# Reading a nanobody interface on structural protein P5

A tryptophan sits on a helix of structural protein P5, offering a binder both a broad ring to lean against and a ring NH for hydrogen bonding. P5 is our target, and the binder is a nanobody.

Target sequence: MKSRGLRNNNPLNIRHSGEKFQGEIKGKDKSFKTFSSLPYGYRASFVILGTYLSHGLNTVEKIITHWAPSTENDTESYIAHVERWSGVPRNKELTARDGSEYILIVAAMSFVENGQNADISAVQAGLNLQTKIKIQ

Starting nanobody: EVQLLESGGGEVQPGGSLRLSCAASGFTDIIVAMSWYRQAPGKQREWVSEILPSGRLLYAESVKGRFTISRDNAKNTLYLQMSSLRAEDTAVYYCAKFTIDDDGKFKNHWGQGTLVTVKP

Predicted structure:
């Protein structure tokens, strides 16, 4: 059985809000957005991370603390797994030109959120569909 | 009610071996990872080893080649086989399980720990 995030084509579990993203559709999930395809779910994730970057949330530690606020132990564990699995140190400062690092981070976050490896071609397609974060 | 119970700790001479066990019960959520951590007196808890649902095994550099993580899914038990033990391996060893709950939230679960003492 697929995880909730993958069933919604929303692999990083973006919650309902007043903001609508490209490819967002009406779904059955009362808490989480639904997208028409997996690349659009990843695209929305990169758009949000680009907004984080513009507000100074430019490290794995800052991103995860804001993305998944929870108990200190749960948040620390999430950060540790993303750091380990992405290979990006938790305190490395990122820029809008660090799309390759952002792909690795989003893939690791997708694993944490769904319990299975990210579809890397879908992650890359999601990056290509937005303009806030780019590969150099 | 989710529970993790470690066992198998004890005193051992340098160069010796121990096998730690972690019995899990009450877990129904999606499993993200199963891990061993350790905490020596006065130090921060550090990651030791991890097994992913795919069967992929990961080790901290300090234990690579000496420790082996494994699992028995039928018994819901995680193991850490430790060999060539050194004084610096002295610590309380914790089993951890990382899950996704019904709300899609990442959760960590810890046992109470089992003490490993390596003495000269």
């Amino acid at each position: 059985m697929k995880s909730r995030g993958l069933r919604n084509n929303n692999p990083l579990n973006i919650r309902h809000s007043g903001e609508k993203f490209q490819g967002e559709i009406k779904g059955k999930d009362k808490s989480f957005k639904t997208f028409s395809s997996l690349p659009y779910g990843y695209r929305a994730s990169f758009v949000i991370l680009g907004t984080y970057l513009s507000h100074g949330l430019n490290t794995v530690e800052k991103i995860i603390t804001h993305w998944a606020p929870s108990t200190e132990n749960d948040t620390e564990s999430y950060i540790a797994h993303v750091e380990r699995w992405s290979g990006v140190p938790r305190n490395k400062e990122l820029t809008a030109r660090d799309g390759s690092e952002y792909i690795l981070i989003v893939a690791a976050m997708s694993f944490v959120e769904n319990g299975q490896n990210a579809d890397i071609s879908a992650v890359q397609a999601g990056l290509n569909l937005q303009t806030k974060i780019k590969i150099q | 009610e989710v529970q993790l119970l470690e066992s198998g700790g004890g005193e051992v001479q340098p160069g010796g071996s121990l096998r730690l066990s972690c019995a899990a019960s009450g877990f129904t959520d999606i499993i993200v990872a199963m891990s061993w951590y350790r905490q020596a007196p006065g130090k921060q808890r550090e990651w030791v080893s991890e097994i992913l649902p795919s069967g992929r095994l990961l080790y901290a550099e300090s234990v690579k080649g000496r420790f082996t993580i494994s699992r028995d899914n039928a018994k819901n038990t995680l193991y850490l086989q430790m060999s060539s033990l050194r004084a610096e391996d002295t610590a309380v060893y914790y089993c951890a399980k990382f899950t996704i709950d019904d709300d899609g939230k990442f959760k960590n679960h810890w046992g109470q720990g089992t003490l490993v003492t390596v003495k000269p």

All structures and outcomes here are computed predictions, and none comes from an experiment. Numbering runs sequentially along each chain, without an antibody scheme.

The tryptophan is target W85. At the start, binder V32 in CDR1 and L52 in CDR2 rest against it, while CDR3 reaches target residues including R4, D74 and E113. Each variant is compared with the parent sequence, meaning the best design so far.

## I31V/E50S

Q: Following I31V/E50S, how does predicted binding compare with that of the parent sequence?

A: It is far worse, and the parent stays. Binder I31 only grazes target G115, whereas binder E50 hydrogen-bonds to target H81 and W85 and forms a salt bridge with R84. A short, neutral serine probably cannot do that work, but the variant has no reliable modelled pose and neither mutation is tested alone.

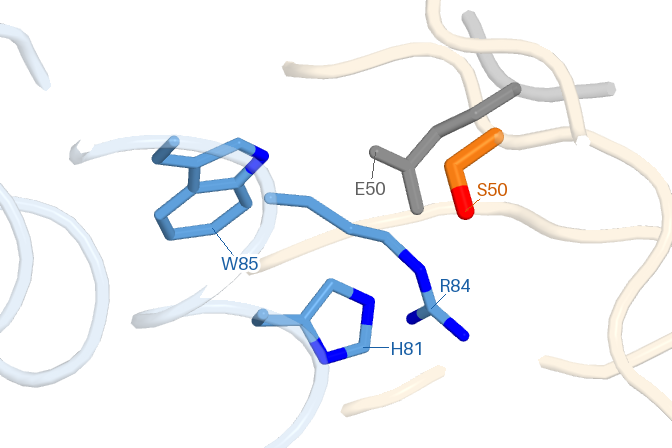
E50S near target H81, R84 and W85, with the old side chain in gray, the new one in orange and target residues in blue. These views use one predicted model apiece and draw its polar contacts as dashes; the discussion ignores those that don't recur across predictions.

## L52E/G104R

Q: Would L52E/G104R be a step backward for this binder?

A: No, it is a large predicted step forward, and the variant becomes the parent sequence. In CDR3, G104 hardly reaches target N13 and E113. Arginine lies against target N13 and F32, hydrogen-bonds to the W67 backbone and pairs with E113, despite the like charge of R15 nearby. Binder E52 keeps leucine's contact with target W85 and F111 and adds a hydrogen bond to W85. This pair alone cannot tell us which mutation helps.

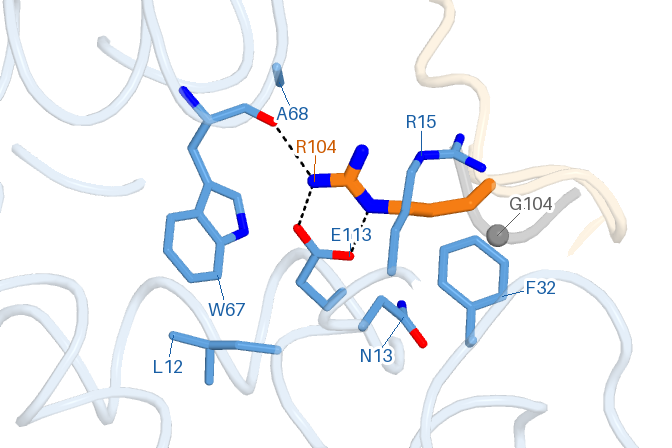
G104R among target N13, R15, F32, W67 and E113.

## R104P

Q: Consider R104P. Does it raise, lower or preserve predicted binding?

A: It lowers it sharply, so arginine stays. Proline still touches target N13 and F32, but it can neither donate a hydrogen bond to the W67 backbone nor offer a charge to E113. Packing alone appears insufficient here, and proline may also constrain the loop.

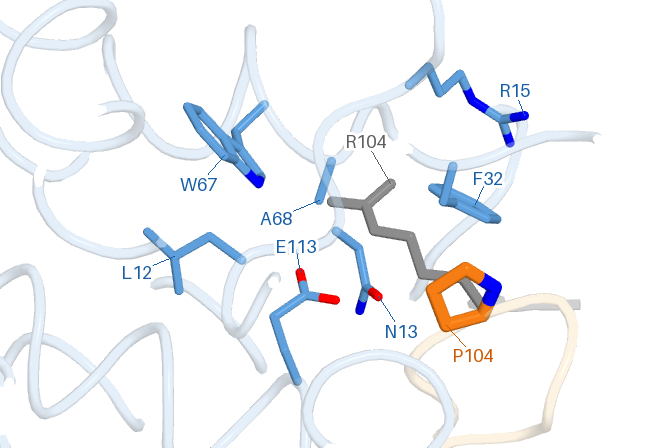
R104P with target N13, F32, W67 and E113.

## F98S/F106I

Q: With F98S/F106I, how does the binder compare with the parent sequence?

A: It is predicted to bind far worse and is set aside. Binder F98 in CDR3 spans target S77, Y78, H81 and V112, while serine reaches only H81, with a hydrogen bond. Isoleucine at binder position 106 keeps the backbone bonds to target N73 and D74 and still meets Y78 and V112, but loses packing against A68, N73 and E113. Removing both rings probably leaves this surface poorly filled.

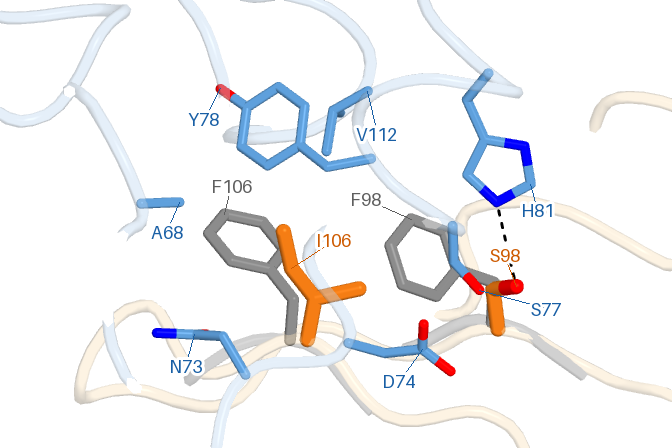
F98S and F106I facing target N73, S77, Y78, H81 and V112.

## I30V/F98S

Q: Would I30V/F98S set the binder back?

A: Yes, predicted binding worsens, and the parent is kept. Binder S98 again trades broad ring contact for a hydrogen bond to target H81. In CDR1, I30 rests on target S3, whereas valine merely brushes N114 and G115. The loss occurs with binder F106 intact, which suggests that F98 matters, though I30V may contribute.

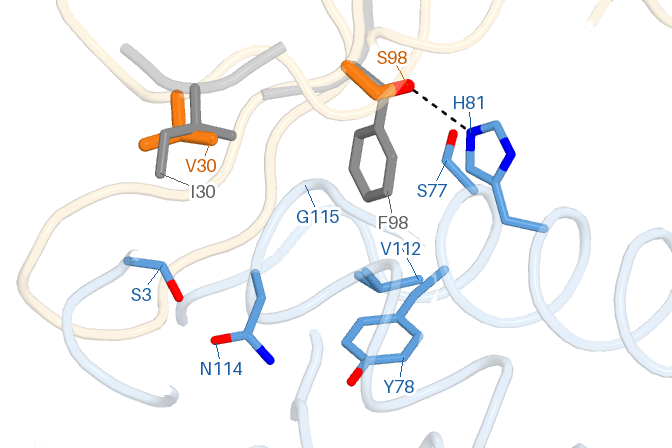
I30V and F98S with target S3, S77, H81, N114 and G115.

## F98D/D102S

Q: Take F98D/D102S. Is binding expected to rise, fall or hold?

A: It is expected to fall, so neither mutation is kept. Binder D98 touches and hydrogen-bonds to target H81 but gives up S77, Y78 and V112, and binder E50 loses its own bond to that histidine. Binder S102 retains the backbone hydrogen bond to target R4. The missing ring is therefore the likelier cause, although it is not isolated.

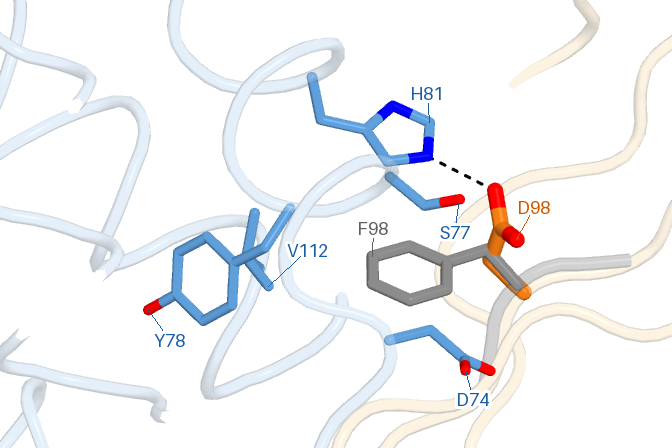
F98D beside target S77, Y78, H81 and V112.

## N108T

Q: Following N108T, how does the binder measure up to the parent sequence?

A: It is predicted to bind comparably, and the parent stays. Binder N108 in CDR3 hydrogen-bonds to target S77, and threonine bonds to both S77 and D74. Among other shifts, binder D103 gains a salt bridge with target R15, while binder F98 loses contact with target Y78 and V112. The gains and losses may simply cancel.

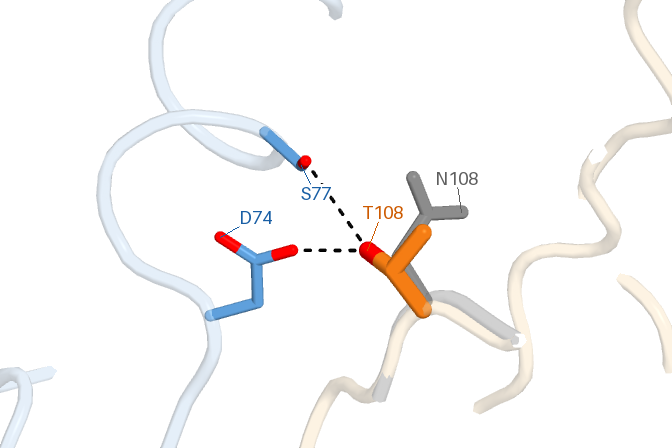
N108T next to target D74 and S77.

## E52L

Q: Would E52L be a step backward?

A: No, predicted binding improves, and this is the new parent sequence. Leucine lies against target W85 and F111 as glutamate does, without the hydrogen bond. A nonpolar side chain plausibly suits these rings better than a charge that must shed water to approach them. The binder now differs from the start only by G104R, so the earlier gain belongs to the arginine.

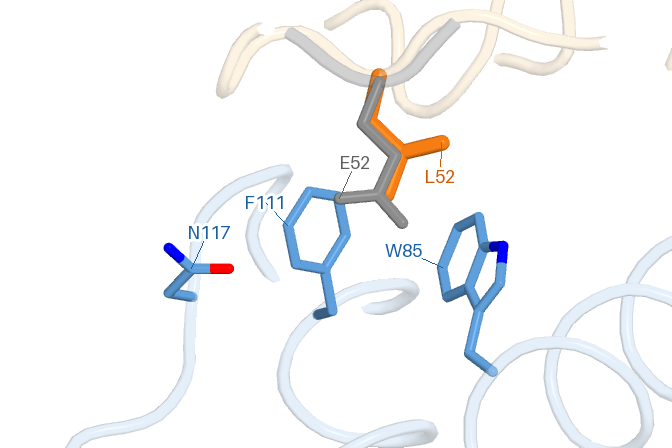
E52L against target W85 and F111.

## R104L

Q: Consider R104L. Does it strengthen, weaken or preserve modelled binding?

A: It weakens it greatly, and the parent stands. Leucine keeps the contact with target N13 and F32 but loses the bond to the W67 backbone and the salt bridge with E113. Because leucine lacks proline's backbone restrictions, the missing polar interactions are the simpler explanation for both results.

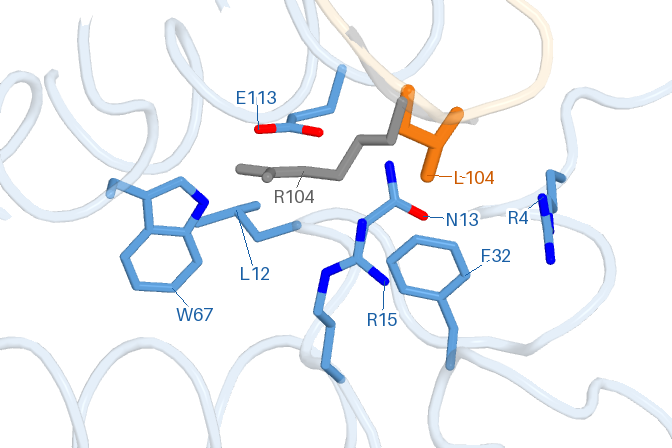
R104L amid target N13, F32, W67 and E113.

## K105Y

Q: After K105Y, how does predicted binding compare with the parent's?

A: It is far worse, so lysine remains. Binder K105 in CDR3 lies along target E72 and forms a salt bridge with it. Tyrosine keeps the contact but has no positive charge, which suggests that this acidic loop residue needs more than a bulky neighbor.

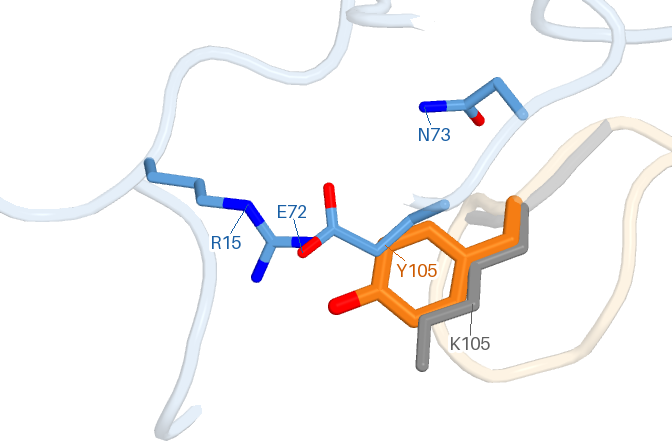
K105Y near target R15, E72 and N73.

## F98L/R104M

Q: Would the binder lose ground with F98L/R104M?

A: Yes, predicted binding worsens greatly, and the variant is dropped. In the parent, binder F98 covers target S77, Y78 and H81, and binder R104 makes polar links to target W67 and E113. The mutations remove both the ring and the charged tip. The variant cannot be placed on the target with confidence, so its new contacts are unknown.

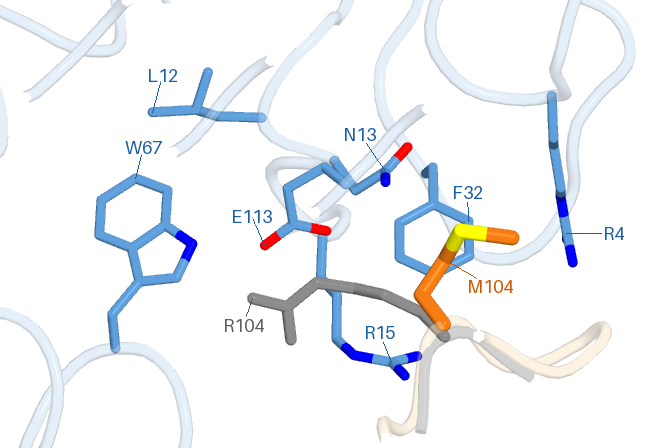
R104M with target N13, R15, F32, W67 and E113.

## R104H/K105Y

Q: Does R104H/K105Y raise, lower or preserve computed binding?

A: It lowers it by a wide margin, leaving the parent in place. Binder H104 touches target R4, N13 and F32 and hydrogen-bonds to N13 and E113, but lacks arginine's salt bridge and its bond to target W67. Binder Y105 meets target E72 and N73 without a charge pair. Since K105Y is very costly alone, histidine's share is uncertain.

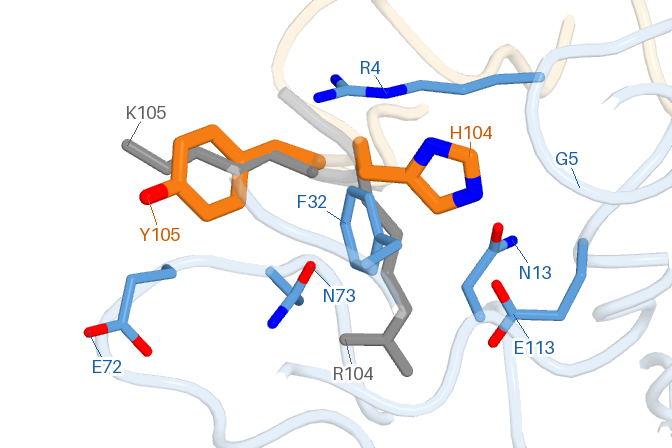
R104H and K105Y among target R4, N13, F32, E72 and E113.

## P53S/I100M

Q: Following P53S/I100M, where does the binder stand against the parent sequence?

A: It is predicted to bind better, and both mutations carry forward. In CDR2, P53 leans on target F111, while serine hydrogen-bonds to the backbone of target G115. In CDR3, methionine at 100 contacts target E113 as isoleucine does, and binder F98 regains target V112. The new hydrogen bond is a plausible contributor, but the mutations are only seen together.

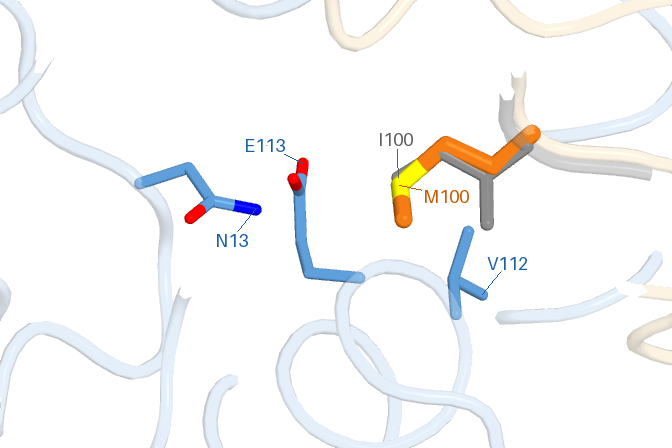
I100M beside target N13, V112 and E113.

## M34S/N108T

Q: Would M34S/N108T be a step backward for this binder?

A: No, it is a predicted step forward and becomes the parent sequence. Binder N108 only rests against target S77 here, whereas threonine hydrogen-bonds to target D74 and S77. Binder L58 also gains contact with target R84. Position 34 in CDR1 has no lasting target contact with either side chain. N108T alone changes little in an earlier parent, so the gain may reflect an indirect effect of M34S or the altered background.

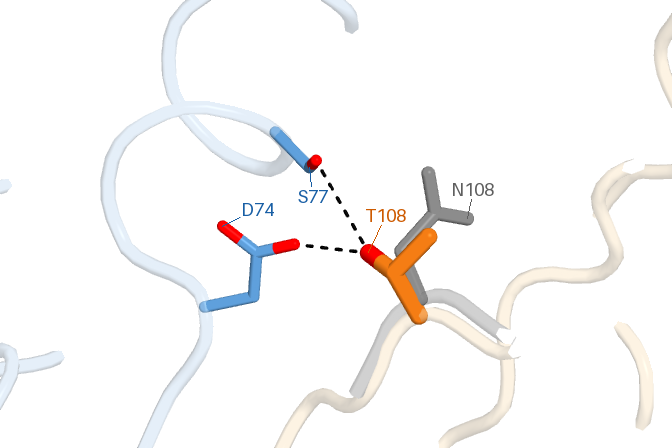
N108T alongside target D74 and S77.

## R104Y/K105R

Q: Consider R104Y/K105R. Does predicted binding rise, fall or stay level?

A: It falls steeply, and the parent is retained. Binder R104 now hydrogen-bonds to the backbones of target N13 and W67. Tyrosine still touches target N13 and F32 but bonds to the R4 backbone instead. Binder R105 keeps lysine's charge yet loses steady contact with target E72, and neighboring binder F106 loses its backbone bonds to target N73 and D74. This stretch of CDR3 seems to be unseated.

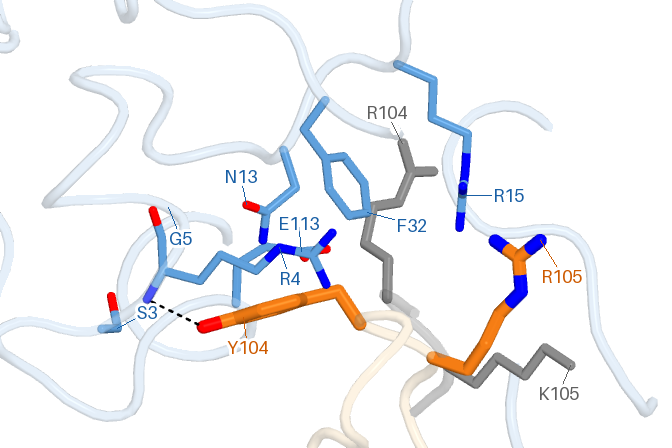
R104Y and K105R with target R4, N13, R15, F32 and E113.

## F106M/K107L

Q: With F106M/K107L, how does binding compare with that of the parent sequence?

A: It is predicted to be worse, so neither mutation is adopted. Binder M106 preserves the backbone bonds and the contact with target Y78 and V112, but not the ring's packing against N73, D74 and S77. Binder position 107 only skims the target before and after. The lost ring is the likelier cause, though removing a lysine near acidic target residues could also matter.

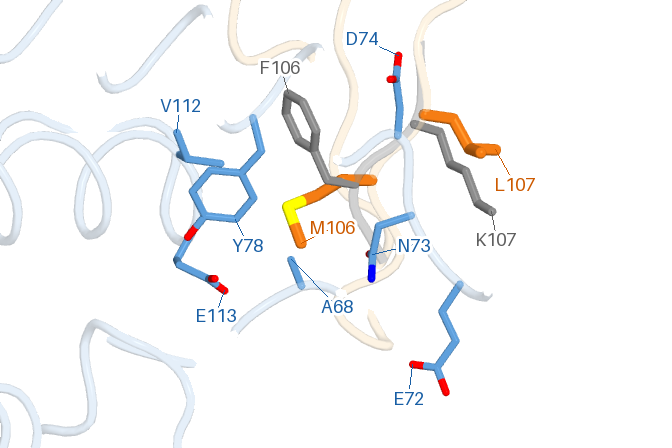
F106M and K107L facing target E72, N73, D74, Y78 and V112.

## S53M/L58V

Q: Would S53M/L58V set this binder back?

A: Yes, predicted binding worsens greatly, and the parent stays. Binder M53 touches target G115 but lacks serine's hydrogen bond to its backbone. Shortening binder L58 to valine moves its contact from target R84 to W85, and binder E50 loses its hydrogen bond to that tryptophan. Together the mutations appear to disturb how CDR2 sits.

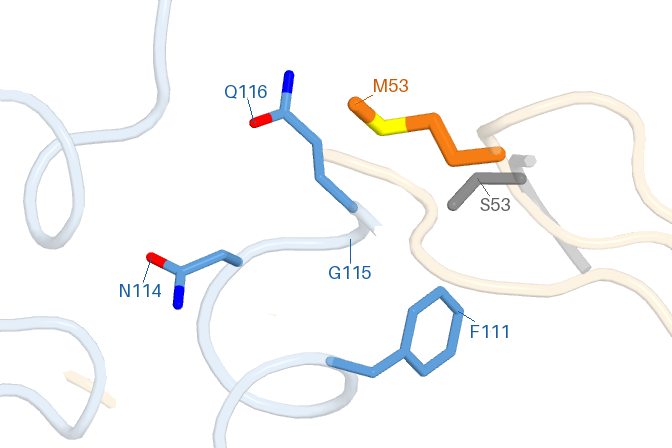
S53M near target F111, N114, G115 and Q116.

## The resulting design

The best design is the variant made with M34S/N108T. Relative to the start it carries M34S/P53S/I100M/G104R/N108T, and it is predicted to bind far better, with a confidently modelled interface.

Final sequence: EVQLLESGGGEVQPGGSLRLSCAASGFTDIIVASSWYRQAPGKQREWVSEILSSGRLLYAESVKGRFTISRDNAKNTLYLQMSSLRAEDTAVYYCAKFTMDDDRKFKTHWGQGTLVTVKP

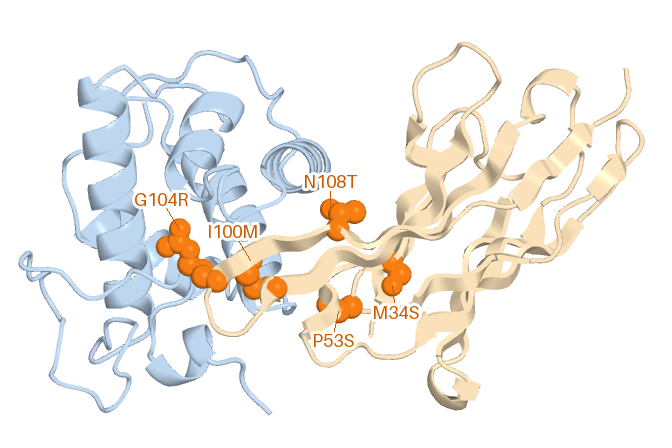
The whole final complex, with the target in pale blue, the binder in pale orange and side chains that differ from the start as orange spheres.

## What P5 wants from a binder

The predictions most clearly favor arginine at binder position 104, where it lies against target N13 and F32, reaches E113 and donates hydrogen bonds to the target backbone. Beside it they favor lysine at 105, facing target E72. Phenylalanines at binder positions 98 and 106 cover the helical surface around target S77, Y78, H81 and V112, although that evidence comes from paired mutations.

Around target W85, the predictions prefer leucine over glutamate at binder position 52. Paired mutations also support binder E50 for its polar links to target H81, R84 and W85, binder S53 for its bond to the target G115 backbone, and binder L58 against target R84. Binder S34, M100 and T108 accompany gains without earning individual credit.

The predictions disfavor replacing the arginine at binder position 104, putting tyrosine at 105, and exchanging the CDR3 phenylalanines for smaller or polar side chains. They also caution against pursuing a hydrogen bond when it costs broad packing or places a charge against the aromatic patch of target W85 and F111.